Mutating a minibinder against a glutamine amidotransferase domain-containing protein

The target was a glutamine amidotransferase domain-containing protein from Crocinitomicaceae.

Target sequence: MILIVDCGYSSIYKLEDLVDQYSDYKTVSIYDIQLEELQKINPKGAIISHAHISINETNVEKYIEKIEEVFKLEIPVLGIGVGHHLIGVCFNARPAFEPYRNELVDIGILQTEGIFDKLPYEVQLIKDNAGTISIPPGFQLLASSDFSINEAMKKHDKPIYGVQFIPEVSGNLGAVIMDNFVNISLHKSD

Starting binder: MAERVAIHIRYGMRTKDRKFARARASGSEAERRDAFLHFLDFVPLARRLVEDYLAAVERNGGRPPP

The two are predicted to dock like this:
Amino acid sequence: MILIVDCGYSSIYKLEDLVDQYSDYKTVSIYDIQLEELQKINPKGAIISHAHISINETNVEKYIEKIEEVFKLEIPVLGIGVGHHLIGVCFNARPAFEPYRNELVDIGILQTEGIFDKLPYEVQLIKDNAGTISIPPGFQLLASSDFSINEAMKKHDKPIYGVQFIPEVSGNLGAVIMDNFVNISLHKSD
Amino acid sequence: MAERVAIHIRYGMRTKDRKFARARASGSEAERRDAFLHFLDFVPLARRLVEDYLAAVERNGGRPPP
Repeated sequence: MILIVDCGYSSIYKLEDLVDQYSDYKTVSIYDIQLEELQKINPKGAIISHAHISINETNVEKYIEKIEEVFKLEIPVLGIGVGHHLIGVCFNARPAFEPYRNELVDIGILQTEGIFDKLPYEVQLIKDNAGTISIPPGFQLLASSDFSINEAMKKHDKPIYGVQFIPEVSGNLGAVIMDNFVNISLHKSD
Repeated sequence: MAERVAIHIRYGMRTKDRKFARARASGSEAERRDAFLHFLDFVPLARRLVEDYLAAVERNGGRPPP
């Protein structure tokens, strides 16, 4: 079962619909996150959703506190869009400017193992972002684009991922990425 | 591998050019600082990508790996 942490994403149902293709899920608002309740849920992986805030203009301290509770579960984590920004800030990334865009973007993949398994080294995925983040200390860069260096990242030695683009609106390629994350979380090798 | 390294370096260079152009057009100090910080992040990334490539070439008998 996959935990979805809803960071205030008006299209959270699109993320839910995509995850549901590969796993049971439970959605919890980020404001309601408490470690004891997360332990009762006992999820195998967690997704930190996109949101409609700017990492450059919003005090995210409360969000960070809640995401740190998720990290205490020691399970795979994927941050999407603003969720990717929030994970970065948890690990001391710097917020950076990127103009808002809602469009298909060419993204180059440096490493195709893990969440990019079965994908080519150049793909088109949808971005729906204002702002971006630097690569945090202890993270490996997985992908970049003409608009942002940090299109995707992974923490060294832990399955904590972030992606700047939005898999749940990116068609078949987004679905492959989600399938890969669910497989990492559920350890589906069969 | 050589092509992937080149593509990602090009992305960082184009982003640098765009950020400096935007800051120049607007006169914004926040945008200028953002452009400088991008450059400070990009240079060590570019260095690491090239160093990893050259090490891979050495491990591959002096020939570019696939």

All structures and binding outcomes described here were predicted by computation, and none was measured.

The first candidate was Arg18His, and its predicted grip on the target loosened greatly compared with the starting design. Binder Arg18 had hydrogen-bonded to the backbone of target Asp146 and rested against target Phe147. With histidine, the binder could not be placed reliably, perhaps because the shorter side chain could not reach that backbone. The starting design was kept.

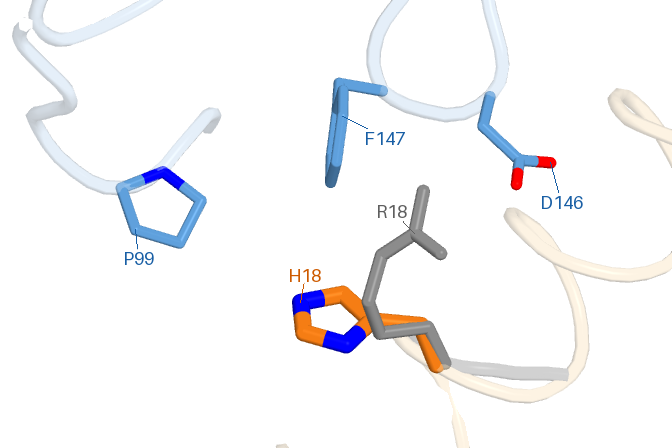
Arg18His, laid onto the earlier design's pose near target Pro99, Asp146 and Phe147, with the old side chain gray, the new one orange and target residues blue. Only one of the repeated predictions is pictured each time, with dashes for its possible hydrogen bonds; the discussion ignores those that don't recur across predictions.

Asp41Asn in the binder: likely a far poorer binder than the starting design, by prediction. Binder Asp41 had formed a salt bridge with target Arg94, and the variant had no dependable binding position. Asparagine is nearly the same size but neutral, which suggested that the negative charge mattered.

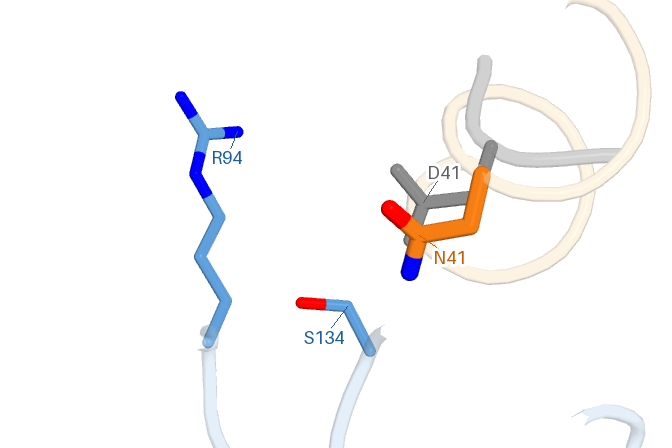
Asp41Asn beside target Arg94 and Ser134.

The Arg4Asp+Glu31Asp variant was expected to show much weaker binding than the starting design. Arg4, on the binder's first helix, had lain against target Tyr121, and Glu31, on its second, against target Phe97. Aspartate offers less carbon chain to lay against an aromatic ring, and at position 4 it also reversed the charge. The new contacts were uncertain, and the loss could not be assigned to either mutation.

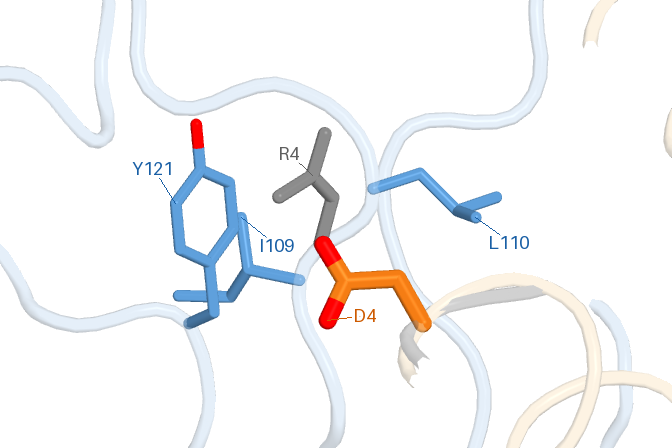
Arg4Asp, laid onto the earlier design's pose near target Ile109, Leu110 and Tyr121.

Introducing Leu45Ile into the binder raised its predicted affinity for the target. The leucine had touched target Leu141, whereas the isoleucine settled against target Ile135. Both side chains are hydrophobic and equal in size, so branching closer to the backbone probably suited the shape of this nonpolar patch. This candidate became the best design so far.

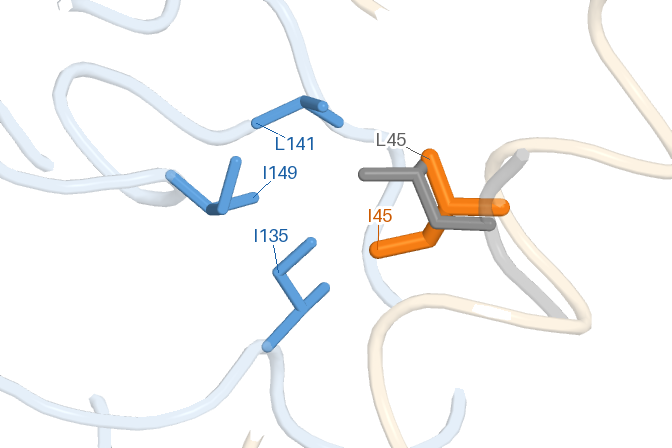
Leu45Ile among target Ile135, Leu141 and Ile149.

With Leu40Arg swapped in, the design ended up a much weaker binder in the prediction. Binder Leu40 had made no lasting contact, but the arginine brought a positive charge close to target Arg94. Binder Ala30 and Glu31 lost their contacts with target Phe97, and binder Asp34 lost its hydrogen bond to that residue's backbone. Repulsion may have shifted the second helix, and a new salt bridge from binder Lys19 to target Glu98 did not compensate. Leu40 stayed.

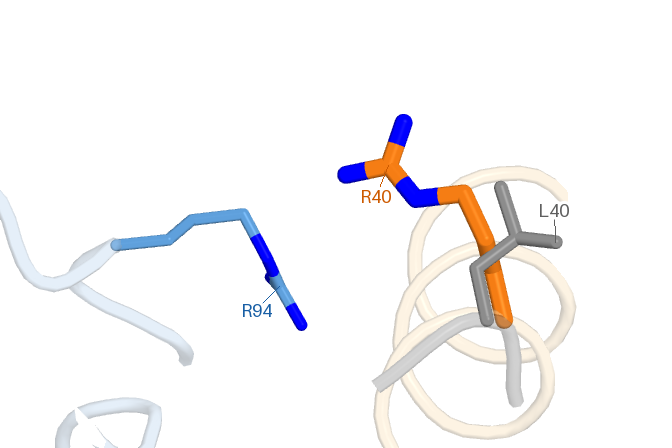
Leu40Arg beside target Arg94.

Following Leu49Phe, the modelled complex showed severely impaired binding. Binder Leu49 had nestled against target Leu110, while the variant found no well-defined position. Phenylalanine is also hydrophobic, so its larger, rigid ring was the likely difficulty. The mutation was dropped.

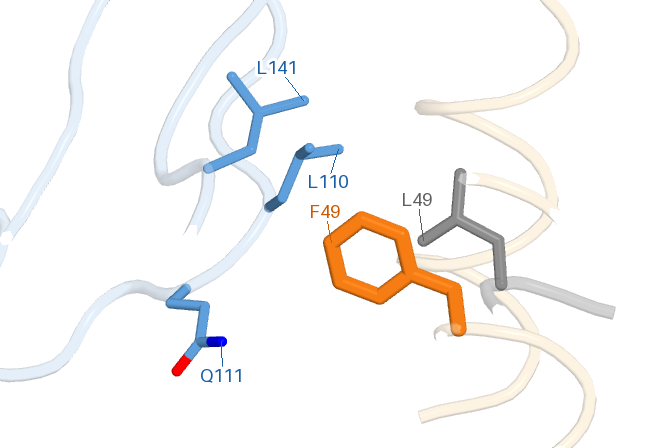
Leu49Phe near target Leu110, Gln111 and Leu141.

The computed grip of the Arg14Lys variant on the target loosened sharply. Binder Arg14 had leaned on target Asp146 and formed a salt bridge with it. Lysine preserved the charge, yet the complex became uncertain, suggesting a need for arginine's reach or its flat guanidinium group, which can engage both oxygens of a carboxylate. Arg14 was retained.

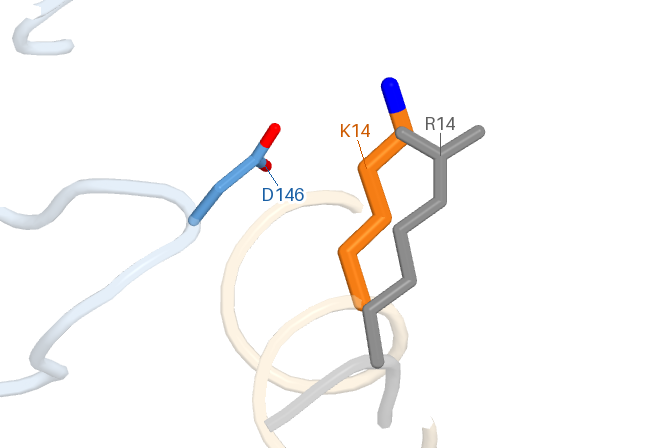
Arg14Lys beside target Asp146.

His8Leu in the binder: a far poorer predicted binder than the best design so far. Binder His8 had sat against target Gly108, Ile109, Leu110, Ala143 and Ser144, and had hydrogen-bonded to the serine. Leucine has neither the flat ring nor the polar atoms, and either loss could explain why the variant did not dock convincingly. It was set aside.

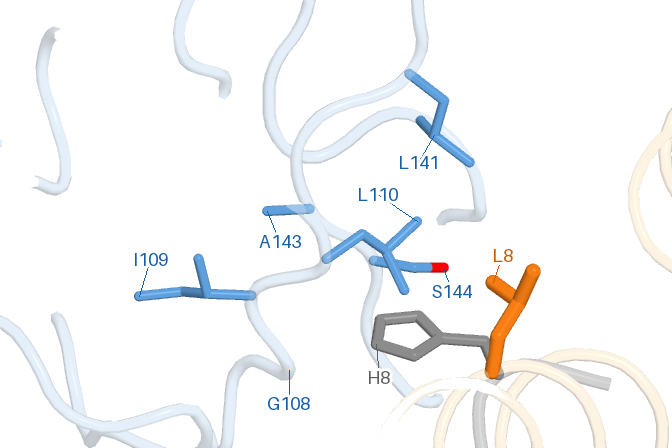
His8Leu among target Gly108, Ile109, Leu110, Leu141, Ala143 and Ser144.

The Arg22Lys variant was predicted to bind much more weakly than the best design so far. Binder Arg22 had only grazed target Pro99, yet no trustworthy arrangement emerged with lysine. The contacts did not explain so large an effect. Arg22 stayed.

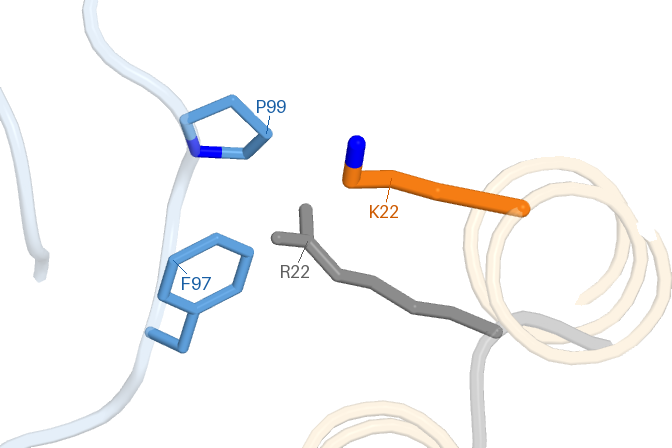
Arg22Lys near target Phe97 and Pro99.

Introducing Arg18His+Asp34Ile into the binder greatly lowered its computed affinity. Binder Arg18 had engaged target Phe147 and the Asp146 backbone, while binder Asp34 had touched target Phe97 and hydrogen-bonded to its backbone, a bond that an isoleucine side chain cannot make. The variant's placement was unresolved, and it was discarded. Arg18His had already been very damaging alone, so this showed only that Asp34Ile did not rescue it.

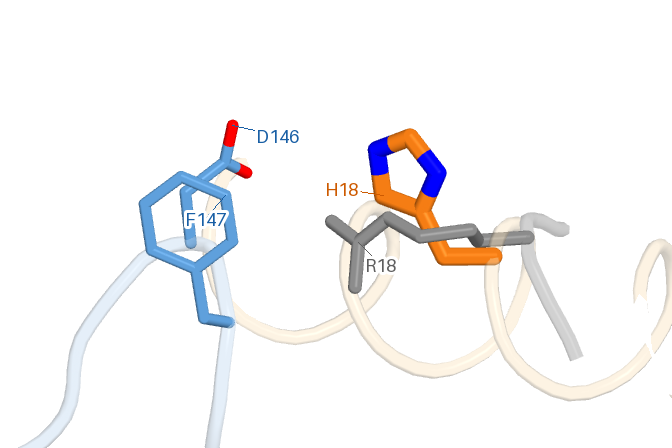
Arg18His, laid onto the earlier design's pose near target Asp146 and Phe147.

With Arg4Glu swapped in, the binder ended up far weaker by prediction. Binder Arg4 had rested on target Tyr121, and the glutamate's contacts could not be established. Both candidates with an acid here had now fared badly, consistent with a preference for a long, positive side chain beside the aromatic ring. Arg4 was kept.

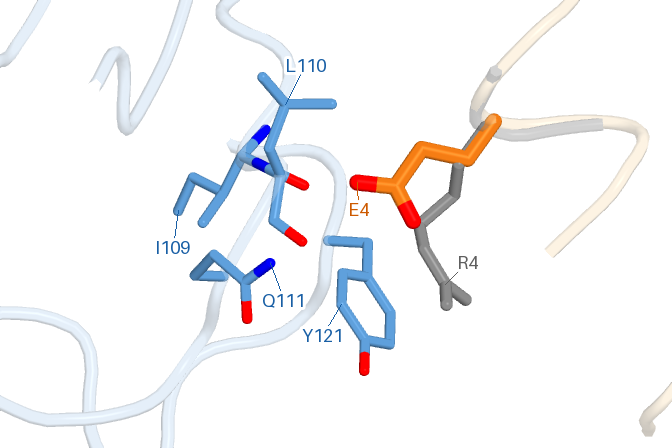
Arg4Glu, laid onto the earlier design's pose near target Ile109, Leu110, Gln111 and Tyr121.

Following Ile45Gly, the complex showed greatly impaired predicted binding. The side chain that had met target Ile135 was gone, and the binder no longer had a clear seat. Glycine probably left the hydrophobic patch uncovered and may also have destabilized the helix. Ile45 was carried forward.

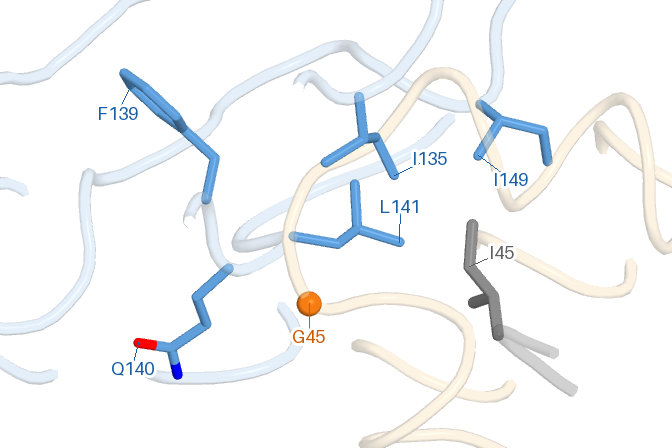
Ile45Gly, laid onto the earlier design's pose near target Ile135, Phe139, Gln140, Leu141 and Ile149.

The modelled grip of the Arg18Tyr variant loosened drastically. Binder Arg18 had held the backbone of target Asp146 and lain along target Phe147, whereas tyrosine gave no reliable complex and was rejected. Like histidine, it offered a ring able to hydrogen-bond, but apparently neither could replace arginine's flexible reach and positive charge.

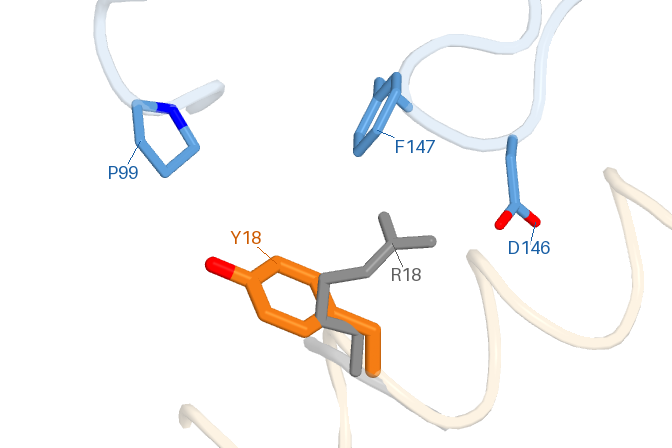
Arg18Tyr, laid onto the earlier design's pose near target Pro99, Asp146 and Phe147.

Thr15Val+Pro65Val in the binder: likely a better binder than the best design so far, according to the prediction. Binder Thr15 had only brushed target Ser145, Asp146 and Phe147. Valine, with a methyl in place of the hydroxyl, sat against Phe147. Binder position 65, in a loop, had no persistent target contact before or after, and binder Ile45 lost touch with target Ile135. The nonpolar contact at position 15 was a plausible source of the gain, but neither mutation was tested alone. Both were carried forward.

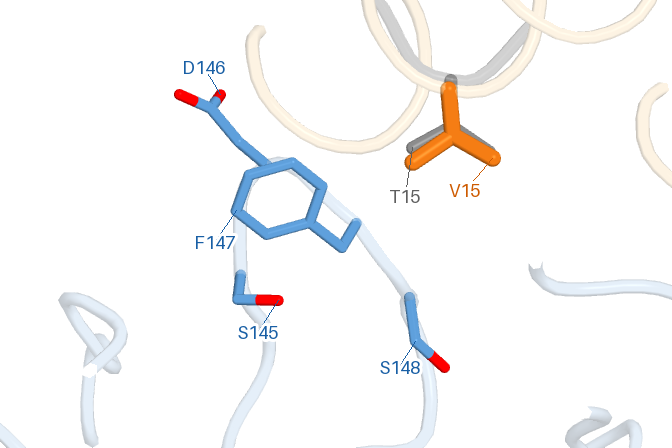
Thr15Val near target Ser145, Asp146, Phe147 and Ser148.

The Tyr11Ser variant was expected to show far weaker binding than the best design so far. Binder Tyr11 had stretched across target Ser144, Ser145 and Asp146. With serine the binding position was uncertain, probably because so small a side chain could not cover that surface, even though it kept a hydroxyl. Tyr11 stayed.

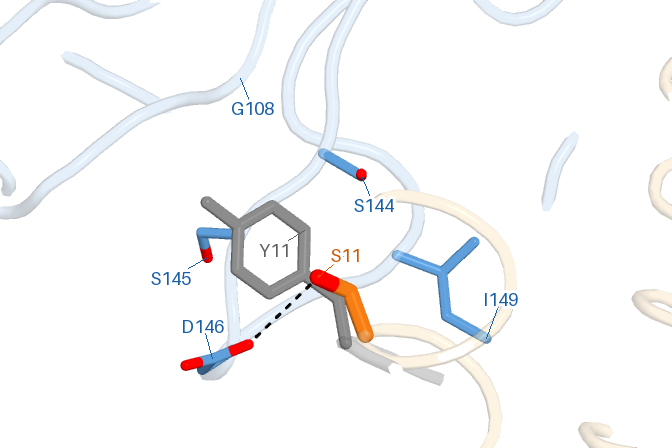
Tyr11Ser near target Gly108, Ser144, Ser145, Asp146 and Ile149.

Introducing Tyr11Met+Lys19Arg lowered the binder's predicted affinity steeply. The pair replaced both the ring covering target Ser144 through Asp146 and the lysine hydrogen-bonded to the backbone of target Phe97, and no dependable new contacts emerged. The result fitted a need for tyrosine at position 11, although Lys19Arg could also have been responsible. Neither was kept.

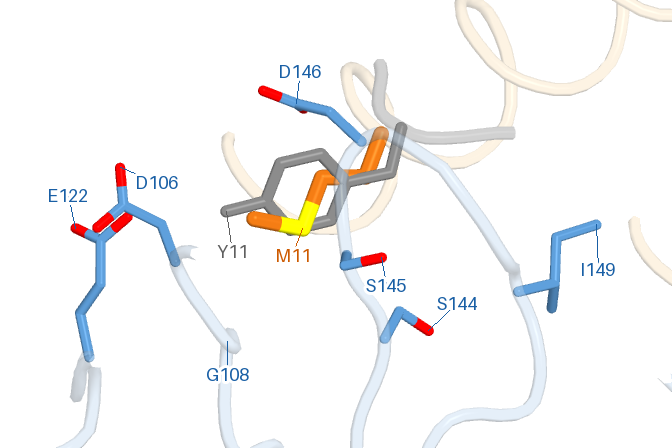
Tyr11Met near target Asp106, Gly108, Glu122, Ser144, Ser145, Asp146 and Ile149.

Swapping in Leu49Lys left a much weaker binder in the computation. Binder Leu49 had made a hydrophobic contact with target Leu110, and the lysine variant could not be positioned with confidence. A charged group probably suited that surface poorly. Together with Leu49Phe, this pointed to a moderately sized aliphatic side chain, and leucine remained.

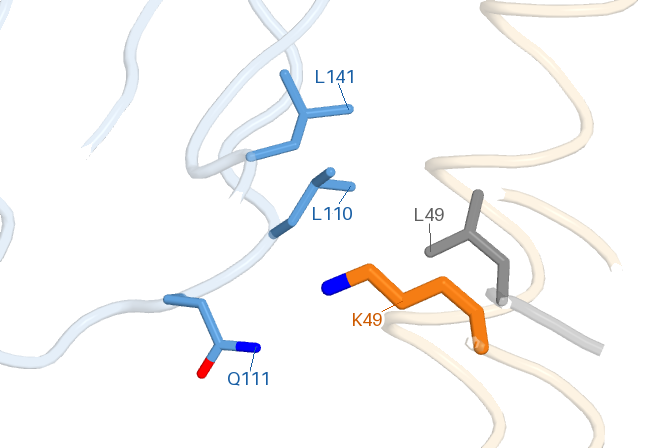
Leu49Lys near target Leu110, Gln111 and Leu141.

Following Ile7Leu, the complex showed improved predicted binding. Binder Ile7 had scarcely reached target Glu122, whereas leucine lay against it, and binder Ile45 regained its contact with target Ile135. Leucine branches farther from the backbone, which may have brought its bulk nearer the glutamate's carbon chain. The mutation was kept.

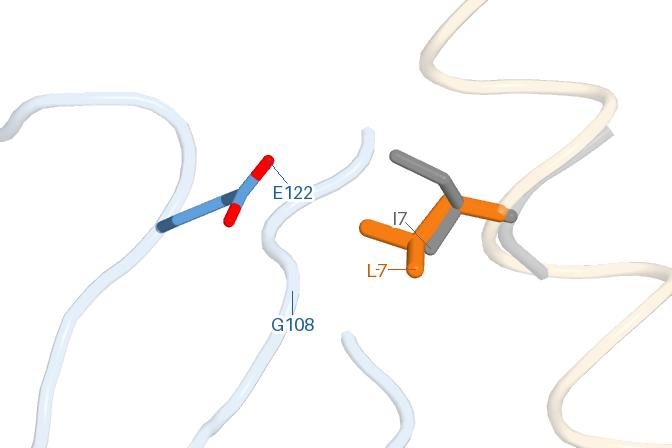
Ile7Leu near target Gly108 and Glu122.

The best design overall carried Ile7Leu+Thr15Val+Leu45Ile+Pro65Val. It was predicted to bind far better than the starting design, with a confidently modelled interface.

Final binder: MAERVALHIRYGMRVKDRKFARARASGSEAERRDAFLHFLDFVPIARRLVEDYLAAVERNGGRPVP

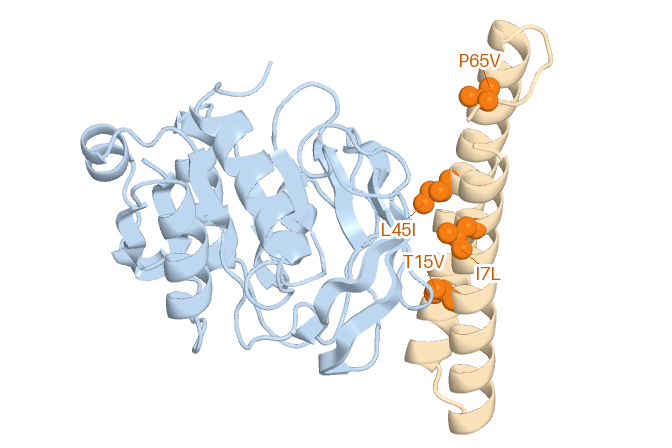
The whole final complex, with the target pale blue, the binder pale orange and the side chains that differ from the start as orange spheres.

On the binder's first helix, the predictions favored arginines at positions 14 and 18, both salt-bridged to target Asp146 in the final model, along with His8 hydrogen-bonded to target Ser144 and Tyr11 covering the neighboring surface. They also favored Arg4 beside target Tyr121, Leu7 against target Glu122 and, for unclear reasons, Arg22. Binder Val15, tested only together with Val65, supplied a small nonpolar contact with target Phe147 and Ser148.

On the second helix, they favored a negative charge at position 41 facing target Arg94, and medium-sized aliphatic side chains, Ile45 and Leu49, against target Ile135 and Leu110. Binder Lys19, Ala30, Glu31 and Asp34 gathered around target Phe97, binder Leu37 met target Arg94, and binder Phe42 met target Ile149, though none of these was mutated alone.

The predictions disfavored a positive charge at binder position 40 near target Arg94, an acid at position 4, loss of bulk at 11 or 45, and a ring or charge at 49. Even conservative replacements of charged interface residues were costly, while every improved candidate included a subtle change that kept an interface side chain's size and adjusted its nonpolar fit.